Scientist: The target is an Sm domain-containing protein from Nosema bombycis, and the sequence may be one domain of it.
Target sequence: MKNGLVNFLKKLINESVSLETKDNLTIKGIIIKVDKFSNLHLKDVKIGDSNLEKLNIKGSNIRYIQFRENKI
The binder is a nanobody, and residues in both chains are numbered sequentially along the sequences shown.
Starting binder sequence: QVKLEESGGGLVQAGRSLRLSCAASEHILSLSAMGWFRQAPGKERESVAVIFIVEGILSYADSVKGRFTISRDNAKKTLYLQMNSLKPEDTAVYYCAAVSRDADDFDSWGQGTQVTVSS

A model of the two together, with the target as the first chain:
């Protein structure tokens, strides 16, 4: 499936990102997988003071993506 | 392919602001994404800010977080980059780019506009 968002997110696999959801949650983690529907699988996740080993996020719930890797 | 033309670059002192504009030859709603990239001398081109049109998702590089804002005016077919609190390390050629509806990556690029930030 041709999808500019999916392709962009796949370039961020193994990179640390900070996400803001449409529910105004800030989620930090490392992208380990992106599916063709723009869903993200994260590891080493931080939400506020909470830590999670893994978290799956639906792409439709994302408002902002912030990333450290400069190469795209 | 959409044609893109940047403007608004120049020489500016650190701490000040610039707004870049990118005029598109097609309605922005016909594109899947638009964004700003930059390339400093001796460095690879990097993503600065992207808007994914259908999804409404915004993406920013950490280095510009809280200082730069991407926005658009659909009626004017124009993409903007508001660049506040500029630093010398923001010095680069800034490019507007777009992803066509049938593309999976950025396939249209402007000519670039130089931004130079002096201390």
């Amino acid at each position: 499936m041709k999808n500019g968002l999916v392709n962009f997110l796949k370039k961020l696999i193994n990179e640390s990102v900070s996400l803001e959801t449409k529910d105004n949650l800030t989620i930090k983690g490392i992208i380990i997988k992106v599916d063709k529907f723009s869903n993200l699988h994260l590891k080493d996740v931080k939400i506020g003071d909470s830590n999670l080993e893994k978290l799956n996020i639906k792409g439709s719930n994302i408002r902002y993506i912030q990333f450290r890797e400069n190469k795209i | 392919q959409v044609k893109l033309e940047e403007s608004g670059g120049g020489l500016v002192q650190a701490g000040r602001s610039l707004r870049l504009s990118c005029a598109a030859s097609e309605h922005i709603l016909s594109l899947s994404a638009m964004g700003w990239f930059r390339q400093a001398p001796g460095k690879e081109r990097e993503s600065v800010a992207v808007i994914f049109i259908v999804e409404g998702i915004l993406s920013y590089a950490d280095s510009v977080k809280g200082r730069f804002t991407i926005s658009r005016d659909n009626a004017k077919k124009t993409l903007y980059l508001q660049m506040n609190s500029l630093k010398p390390e923001d010095t680069a050629v800034y490019y507007c780019a777009a992803v066509s509806r049938d593309a999976d990556d950025f396939d249209s690029w402007g000519q670039g506009t130089q931004v130079t930030v002096s201390s």
The structures and the binding outcomes alike are computed from predicted complexes, and none of them has been measured. The first variant is Glu55→Asn. Glu55 is in the binder's CDR2 and packs against Leu5 of the target. What does the change do?

Colleague: Predicted affinity falls by a large margin, so the starting design remains the running best. The model no longer places Asn55 against the target with any confidence, so there are no new contacts to read. Asparagine is shorter than glutamate and carries no charge, and the loss of either feature may matter here.

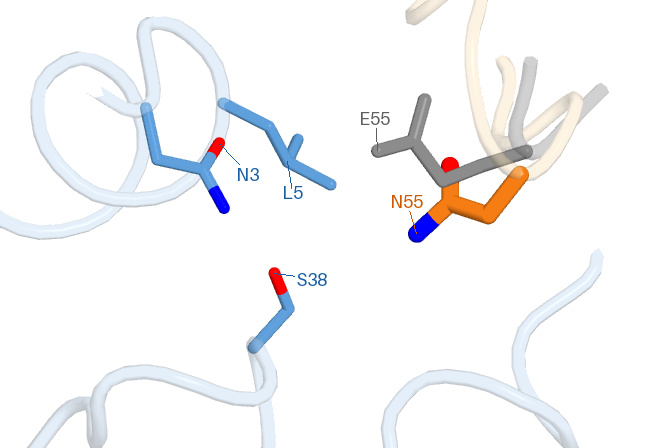
Close-up of Glu55→Asn, with the old side chain in gray, the new one in orange and target residues Asn3, Leu5 and Ser38 in blue. Here and below, any dashes link polar atoms that lie close in one sampled model; only those that persist from model to model count as bonds in the text.

Scientist: The next variant keeps the charge at that position but shortens the side chain: Glu55→Asp. The starting point is the same, with Glu55 packed on the target's Leu5. How does it fare?

Colleague: It ranks lower than the running best, though the drop is not as large as with asparagine. Again the predicted pose is too uncertain to assign contacts to Asp55. Aspartate keeps the negative charge and loses one carbon of reach, so length probably counts for something in this background.

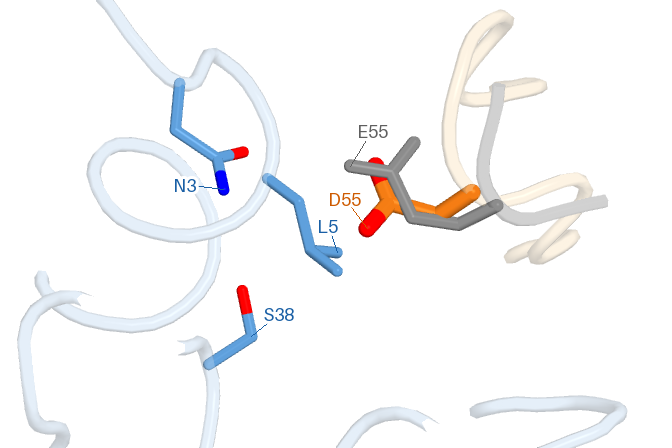
Close-up of Glu55→Asp, with target residues Asn3, Leu5 and Ser38 drawn.

Scientist: Now a greasy side chain at 55, together with a second change: Glu55→Leu + Ser59→His. Glu55 touches the target's Leu5, while Ser59, also in CDR2, packs on the target's Phe8 and Phe67. Does a hydrophobic partner for Leu5 help?

Colleague: No, this variant scores far below the running best, and neither Leu55 nor His59 gets a reliable placement. Histidine is much bulkier than serine and might crowd the space beside the two phenylalanines, but the changes arrive together, so the loss can't be assigned to either one.

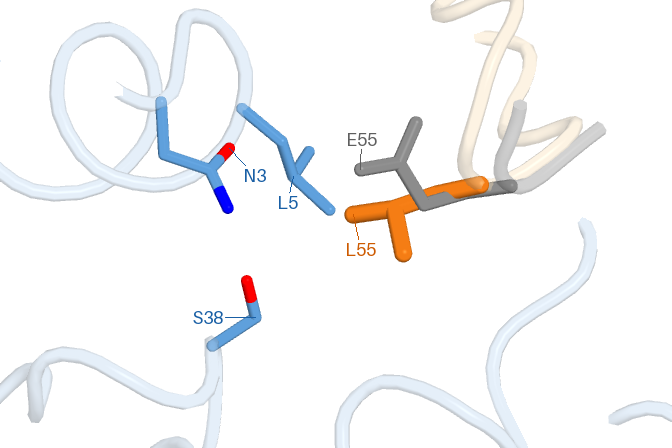
Close-up of Glu55→Leu, laid onto the earlier design's pose, with target residues Asn3, Leu5 and Ser38 drawn.

Scientist: Let's move along CDR2 to Ile57→Val. In the running best, Ile57 sits among three hydrophobic target residues, Leu5, Ile62 and Ile65. Valine is the same kind of side chain, one carbon smaller. What happens?

Colleague: Predicted binding is about level with the running best, so the change is not carried forward. Val57 still packs on Leu5, Ile62 and Ile65. Elsewhere, the binder's Arg38 gains a salt bridge with target Glu69, and Asp62 of the binder loses its packing on target Arg68. The likely reason for the tie is that valine is hydrophobic enough, and nearly large enough, to fill the same place.

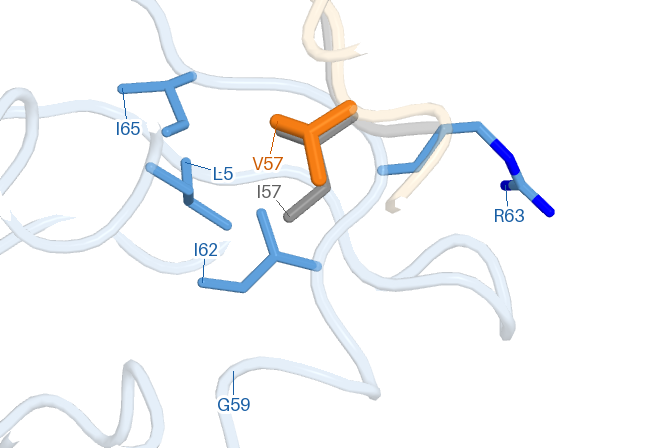
Close-up of Ile57→Val, with target residues Leu5, Gly59, Ile62, Arg63 and Ile65 drawn.

Scientist: And Ile57→Pro? It is still a nonpolar residue, replacing the same isoleucine with the same three target neighbours.

Colleague: That variant ranks lower. The model gives Pro57 no dependable position at the interface. Proline restricts the backbone and has no backbone N–H to offer, which could disturb a stretch whose neighbours, Leu58 and Tyr60, bond backbone to backbone with the target. Being nonpolar does not appear to be sufficient at 57.

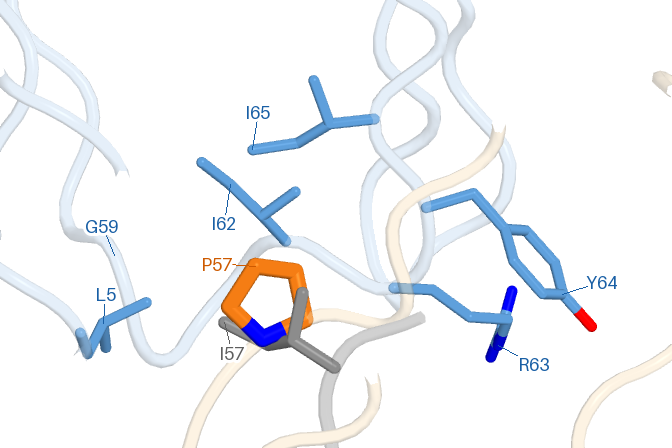
Close-up of Ile57→Pro, with target residues Leu5, Gly59, Ile62, Arg63, Tyr64 and Ile65 drawn.

Scientist: Over to CDR3, then, with Asp105→Ile. Asp105 forms a salt bridge with Lys11 on the target. Can a hydrophobic residue take its place?

Colleague: Predicted affinity falls, and the running best is unchanged. No trustworthy contact is modelled for Ile105. Isoleucine has no charge with which to answer the lysine, so losing the salt bridge is the simplest explanation.

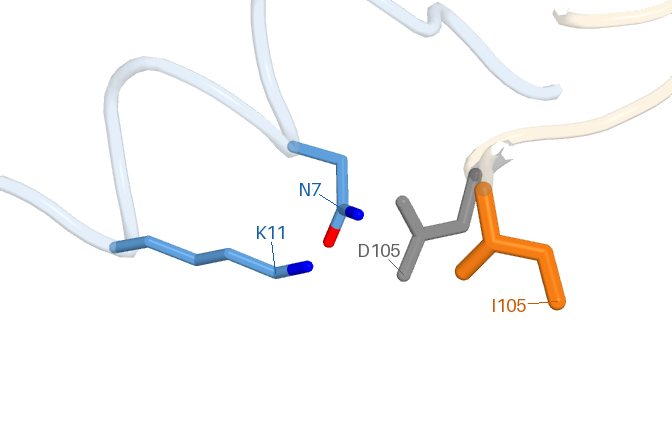
Close-up of Asp105→Ile, with target residues Asn7 and Lys11 drawn.

Scientist: Back in CDR2, the variant is Leu58→Tyr. Leu58 pairs backbone to backbone with target Arg63 and Ile65, and its side chain packs on target Tyr64. What does an aromatic ring do there?

Colleague: Predicted affinity rises by a large margin, and Tyr58 is carried forward. The direct contacts are the same in kind: the backbone pairing with Arg63 and Ile65 stays, and so does the packing on Tyr64. Around it, the backbone of the binder's Glu55 gains a hydrogen bond to target Lys22, while the binder's Lys65 loses its hydrogen bond to target Gln66. A plausible reading is that a large aromatic side chain suits a tyrosine neighbour better than leucine does, but the contacts alone don't account for so big a gain.

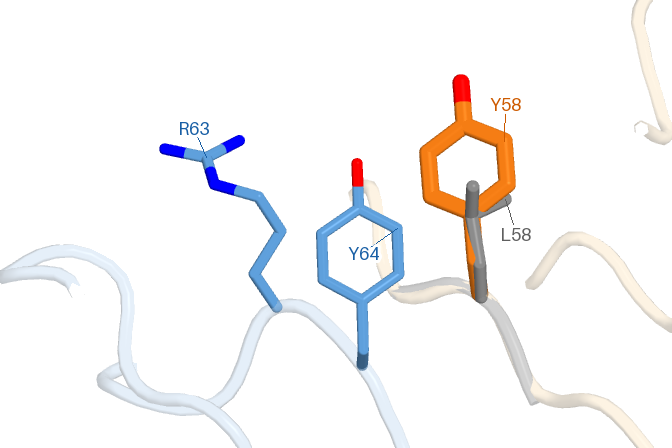
Close-up of Leu58→Tyr, with target residues Arg63 and Tyr64 drawn.

Scientist: With Tyr58 in place, the change next door is Gly56→Arg. Gly56 has no side chain and only just approaches Arg63 of the target. Is there room for something long and positively charged?

Colleague: This variant scores above the running best, so Arg56 joins Tyr58. The new residue makes only marginal contact, with target Lys22 and Arg63, and the binder's Glu46 loses its packing on target Asn70. Both of Arg56's neighbours are positively charged, so charge attraction is an unlikely cause. The contacts don't explain the improvement.

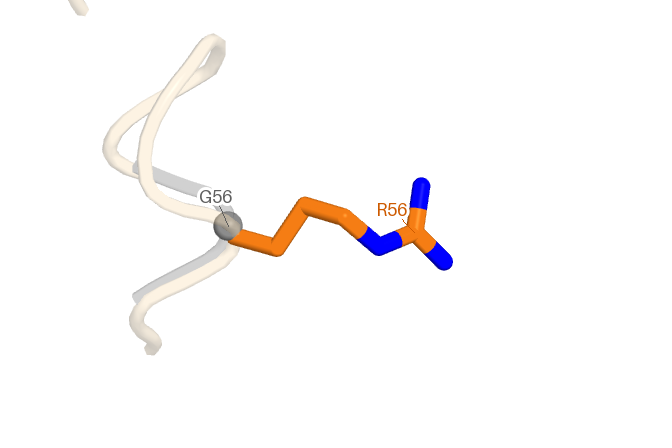
Close-up of Gly56→Arg, where no target residue is close enough to be drawn.

Scientist: Next is Asp104→Tyr in CDR3. Asp104's contribution is a hydrogen bond from its backbone to target Asn7. Since that bond doesn't depend on the side chain, could a larger residue add something?

Colleague: It does add a contact, yet the variant ranks lower than the running best. Tyr104 keeps the backbone hydrogen bond to Asn7 and also packs on target Lys2. What disappears is the negative charge, which may be favourable near that lysine. That is an inference, since the listed contacts on their own would look like a gain.

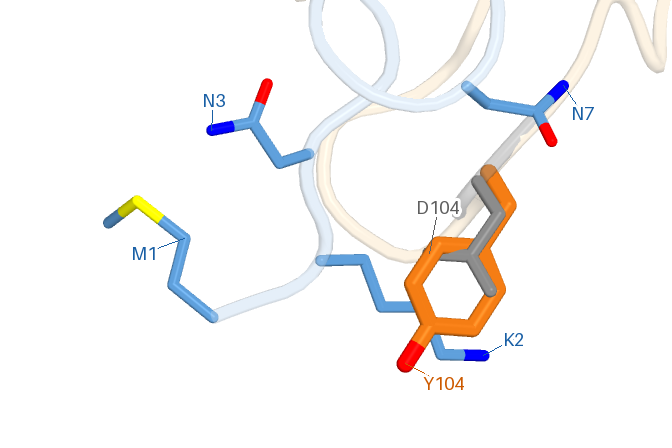
Close-up of Asp104→Tyr, with target residues Met1, Lys2, Asn3 and Asn7 drawn.

Scientist: Here is a change we have seen before, now in a different background: Glu55→Asp, with Tyr58 and Arg56 present. Glu55 currently packs on target Leu5, and its backbone bonds to target Lys22. Does the shorter acid behave as it did in the starting design?

Colleague: Not this time. Predicted binding is roughly equal to the running best, and glutamate stays. Asp55 keeps both the packing on Leu5 and the backbone hydrogen bond to Lys22. With the same charge and the same contacts, the lost carbon seems to cost little here, so the earlier penalty depends on the background.

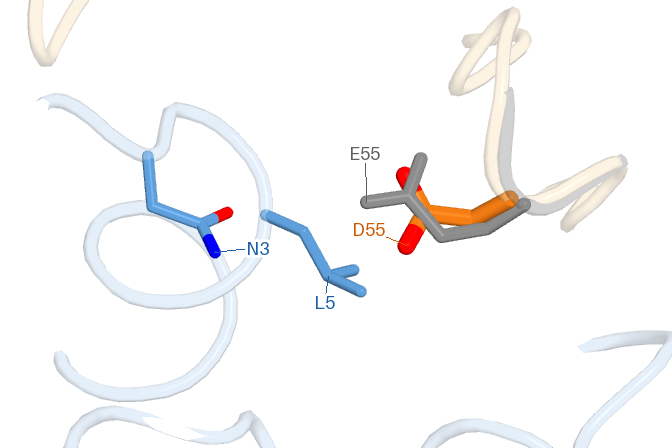
Close-up of Glu55→Asp in the later background, with target residues Asn3 and Leu5 drawn.

Scientist: What about a polar residue in the hydrophobic spot, Ile57→Asn? Ile57 still packs on Leu5, Ile62 and Ile65 of the target.

Colleague: Predicted binding is far weaker, and the model loses confidence in where Asn57 goes. Asparagine is polar, and three aliphatic neighbours give it little in return for leaving water. That fits with valine holding level at the same position.

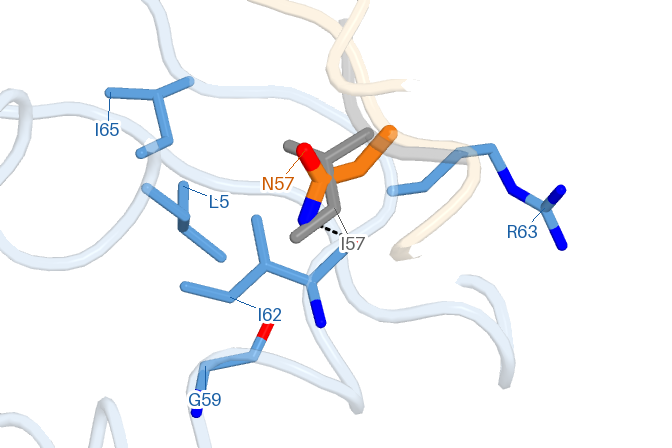
Close-up of Ile57→Asn, with target residues Leu5, Gly59, Ile62, Arg63 and Ile65 drawn.

Scientist: Let's look at the other large hydrophobic residue in CDR2, with Phe52→Val. Phe52 packs on Gly4, Leu5 and Phe8 in the target's helix. Is a smaller hydrophobic side chain enough?

Colleague: It isn't, according to the predictions: the variant falls far below the running best. No firm contacts can be assigned to Val52. Valine is nonpolar but much smaller than phenylalanine and lacks the ring, so it probably leaves part of that surface uncovered.

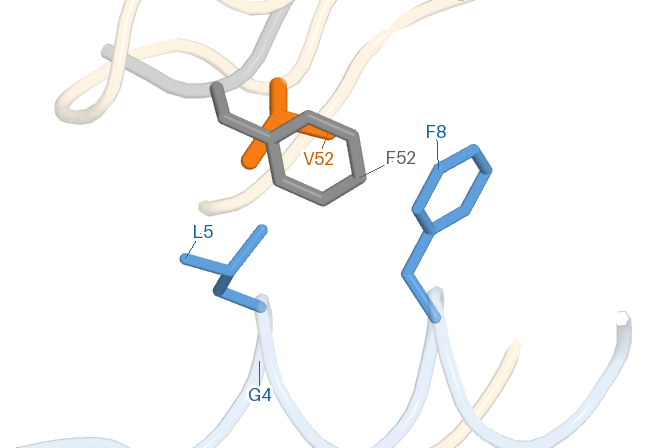
Close-up of Phe52→Val, with target residues Gly4, Leu5 and Phe8 drawn.

Scientist: Now two changes at once, Phe52→Asp + Tyr58→Leu. The first replaces the ring that covers Gly4, Leu5 and Phe8. The second returns position 58 to its original leucine, where the tyrosine packs on target Tyr64 and pairs through its backbone with Arg63 and Ile65.

Colleague: The pair ranks far lower, and neither new residue is placed convincingly. A charged aspartate is a poor match for Leu5 and Phe8, which may be much of the problem, but this variant can't separate the two changes.

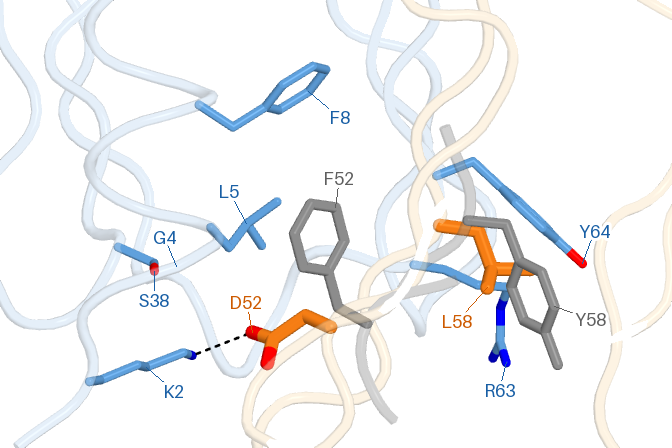
Close-up of Phe52→Asp and Tyr58→Leu, with target residues Lys2, Gly4, Leu5, Phe8, Ser38, Arg63 and Tyr64 drawn.

Scientist: Then consider Phe52→Asn alone, which is polar but uncharged. The residue it replaces has the same three helix contacts. Can hydrogen bonding make up for the ring?

Colleague: Predicted affinity drops sharply here too. Asn52 does form a hydrogen bond to target Asn3 and still packs on Leu5, but the contacts with Gly4 and Phe8 are gone. The far edge of the interface also rearranges. The binder's Phe37 now packs on target Ile72, Glu44 packs on Lys71, and Arg45 pairs backbone to backbone with Ile72, while Arg38 loses its salt bridge with Glu69 and Ser47 loses its contacts with Ile72. One new hydrogen bond seems a weak substitute for a large hydrophobic surface.

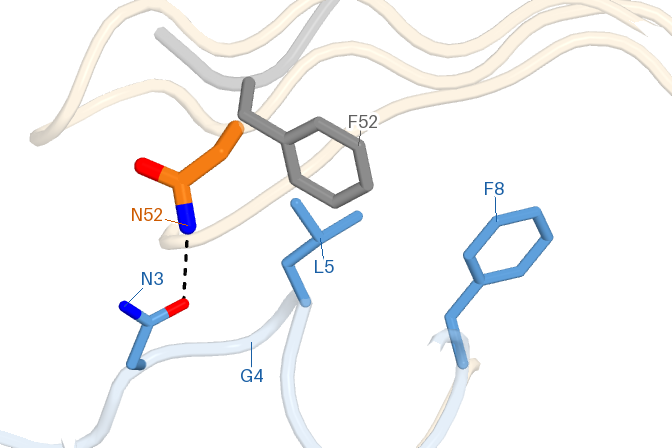
Close-up of Phe52→Asn, with target residues Asn3, Gly4, Leu5 and Phe8 drawn.

Scientist: The earlier pair leaves position 58 unresolved, so here is Tyr58→Leu by itself. Tyr58 packs on target Tyr64 and holds the backbone pairing with Arg63 and Ile65.

Colleague: The variant ranks lower than the running best, so tyrosine stays. Leu58 makes the same listed contacts, both the backbone pairing and the packing on Tyr64. The preference for tyrosine therefore holds with Arg56 present, and the difference probably lies in the size or aromatic character of the side chain, not in any contact that is lost outright.

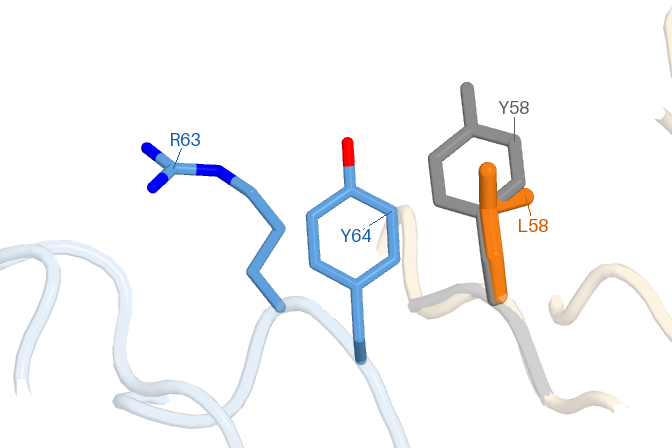
Close-up of Tyr58→Leu, with target residues Arg63 and Tyr64 drawn.

Scientist: Another pair follows, Ser59→Ala + Ala103→Ser. Ser59 in CDR2 currently packs on target Phe8. Ala103 in CDR3 has only slight contact with Lys2, Asn3 and Gly4 of the target. One position loses a hydroxyl and the other gains one. What is the result?

Colleague: Predicted binding is stronger, and both changes are carried forward. Ala59 packs on Phe8 and Phe67, whereas Ser103 still only grazes the target, at Lys2 and Gly4. A small nonpolar residue is a sensible neighbour for two phenylalanines, which makes Ala59 the likelier contributor. Nothing isolates it from Ser103, though, so the credit stays shared.

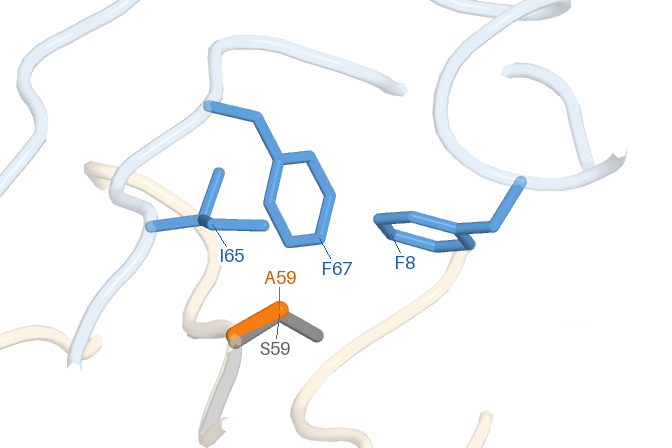
Close-up of Ser59→Ala, with target residues Phe8, Ile65 and Phe67 drawn.

Scientist: In this new background, let's revisit Tyr58→Leu. Tyr58 now packs on Arg63 as well as Tyr64 of the target, with the backbone pairing to Arg63 and Ile65 as before.

Colleague: This time it is about even with the running best, and tyrosine is kept. Leu58 retains the backbone pairing and the packing on Tyr64 but gives up the packing on Arg63, and the backbone of the binder's Arg56 loses its hydrogen bond to that same arginine. Those losses would suggest a penalty, yet none is predicted. The benefit of tyrosine evidently depends on its surroundings, and the contacts don't show why.

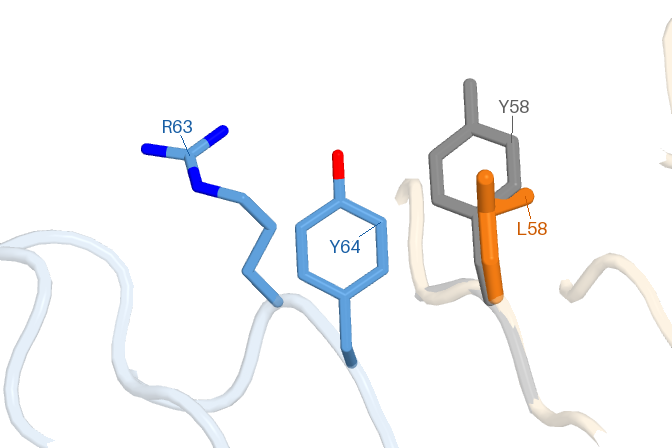
Close-up of Tyr58→Leu in the later background, with target residues Arg63 and Tyr64 drawn.

Scientist: Position 56 is worth probing with the opposite charge: Arg56→Asp. Arg56 bonds through its backbone to Arg63 of the target. Would an acid be a better neighbour for that arginine?

Colleague: It ranks about the same, so Arg56 remains. Asp56 keeps the backbone hydrogen bond and adds a salt bridge with Arg63, as opposite charges would suggest. The extra interaction brings no predicted gain, perhaps because a salt bridge in an exposed place pays for itself only partly once water is displaced.

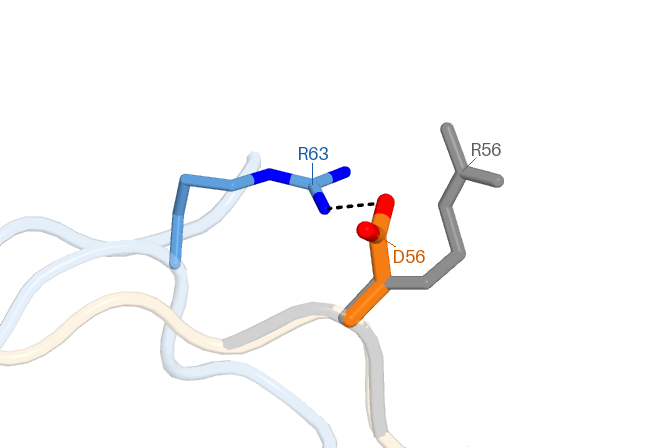
Close-up of Arg56→Asp, with target residue Arg63 drawn.

Scientist: One more pair, Phe52→Tyr + Asp104→Asn. Phe52 covers Gly4, Leu5 and Phe8 of the target. Asp104 packs on Lys2 and Asn7 and bonds through its backbone to Asn7. Both replacements are close in size to the originals.

Colleague: Even so, predicted affinity falls, and the running best stands. Tyr52 keeps all three of Phe52's contacts. Asn104 keeps those of Asp104 and adds a side-chain hydrogen bond to the backbone of target Asn3, while the backbone of Arg56 loses its bond to Arg63. Removing the negative charge near Lys2 may hurt, as could placing a hydroxyl in a hydrophobic patch, but the two changes aren't separated.

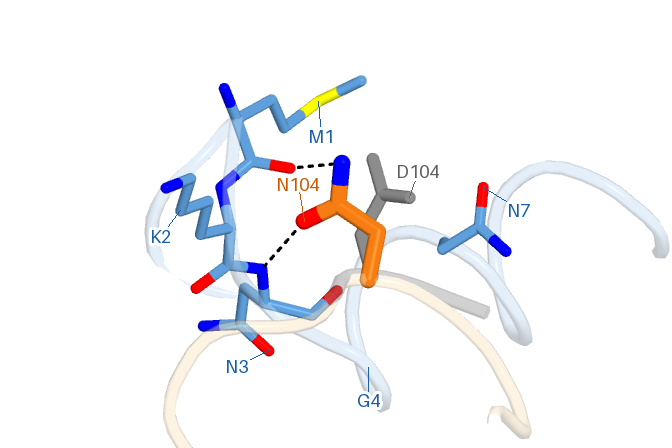
Close-up of Asp104→Asn, with target residues Met1, Lys2, Asn3, Gly4 and Asn7 drawn.

Scientist: Where does that leave the overall best design?

Colleague: It is the starting nanobody with Gly56→Arg, Leu58→Tyr, Ser59→Ala and Ala103→Ser, and it ranks far above the start in the predictions, with a confidently modelled interface.
Final binder sequence: QVKLEESGGGLVQAGRSLRLSCAASEHILSLSAMGWFRQAPGKERESVAVIFIVERIYAYADSVKGRFTISRDNAKKTLYLQMNSLKPEDTAVYYCAAVSRDSDDFDSWGQGTQVTVSS

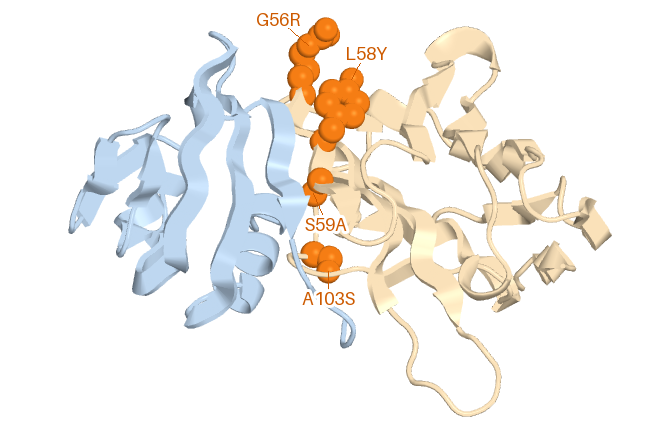
The whole final complex, with the target in pale blue, the binder in pale orange and the side chains that differ from the start shown as orange spheres.

Scientist: So what does this target want from a binder?

Colleague: The predictions favor a CDR2 that is hydrophobic where it meets the target's helix and strands. Position 52 wants a large aromatic side chain over Gly4, Leu5 and Phe8. Phenylalanine is the best tried, valine and asparagine are heavily penalized, and tyrosine is tested only alongside another change. Position 57 wants a branched aliphatic residue among Leu5, Ile62 and Ile65, so isoleucine or valine will do, while proline and asparagine are best avoided.

Scientist: And the rest of CDR2?

Colleague: Position 55 favors an acid. Glutamate is the safer choice, since aspartate matches it in one background and trails in another, and asparagine does badly. At 58, tyrosine is better than leucine or level with it, depending on the neighbours, and the backbone pairing with Arg63 and Ile65 survives either way. Position 56 is tolerant: arginine improves on glycine, but aspartate equals arginine, so no particular charge is required. At 59, a small residue suits the space by Phe8 and Phe67. Alanine looks good there, though its gain is shared with Ser103, and the evidence against histidine is clouded by its partner change.

Scientist: What should CDR3 supply?

Colleague: Negative charge facing the target's lysines. Asp105 pairs with Lys11, and isoleucine there is predicted to weaken binding. Asp104 sits by Lys2 and Asn7, and tyrosine is worse even with an added contact. Asparagine also appears in a losing pair, which fits but doesn't prove the point. The broader caution is that a new hydrogen bond or salt bridge doesn't guarantee a better prediction, so the first priority is to keep the hydrophobic contacts at 52 and 57 and the acids in CDR3.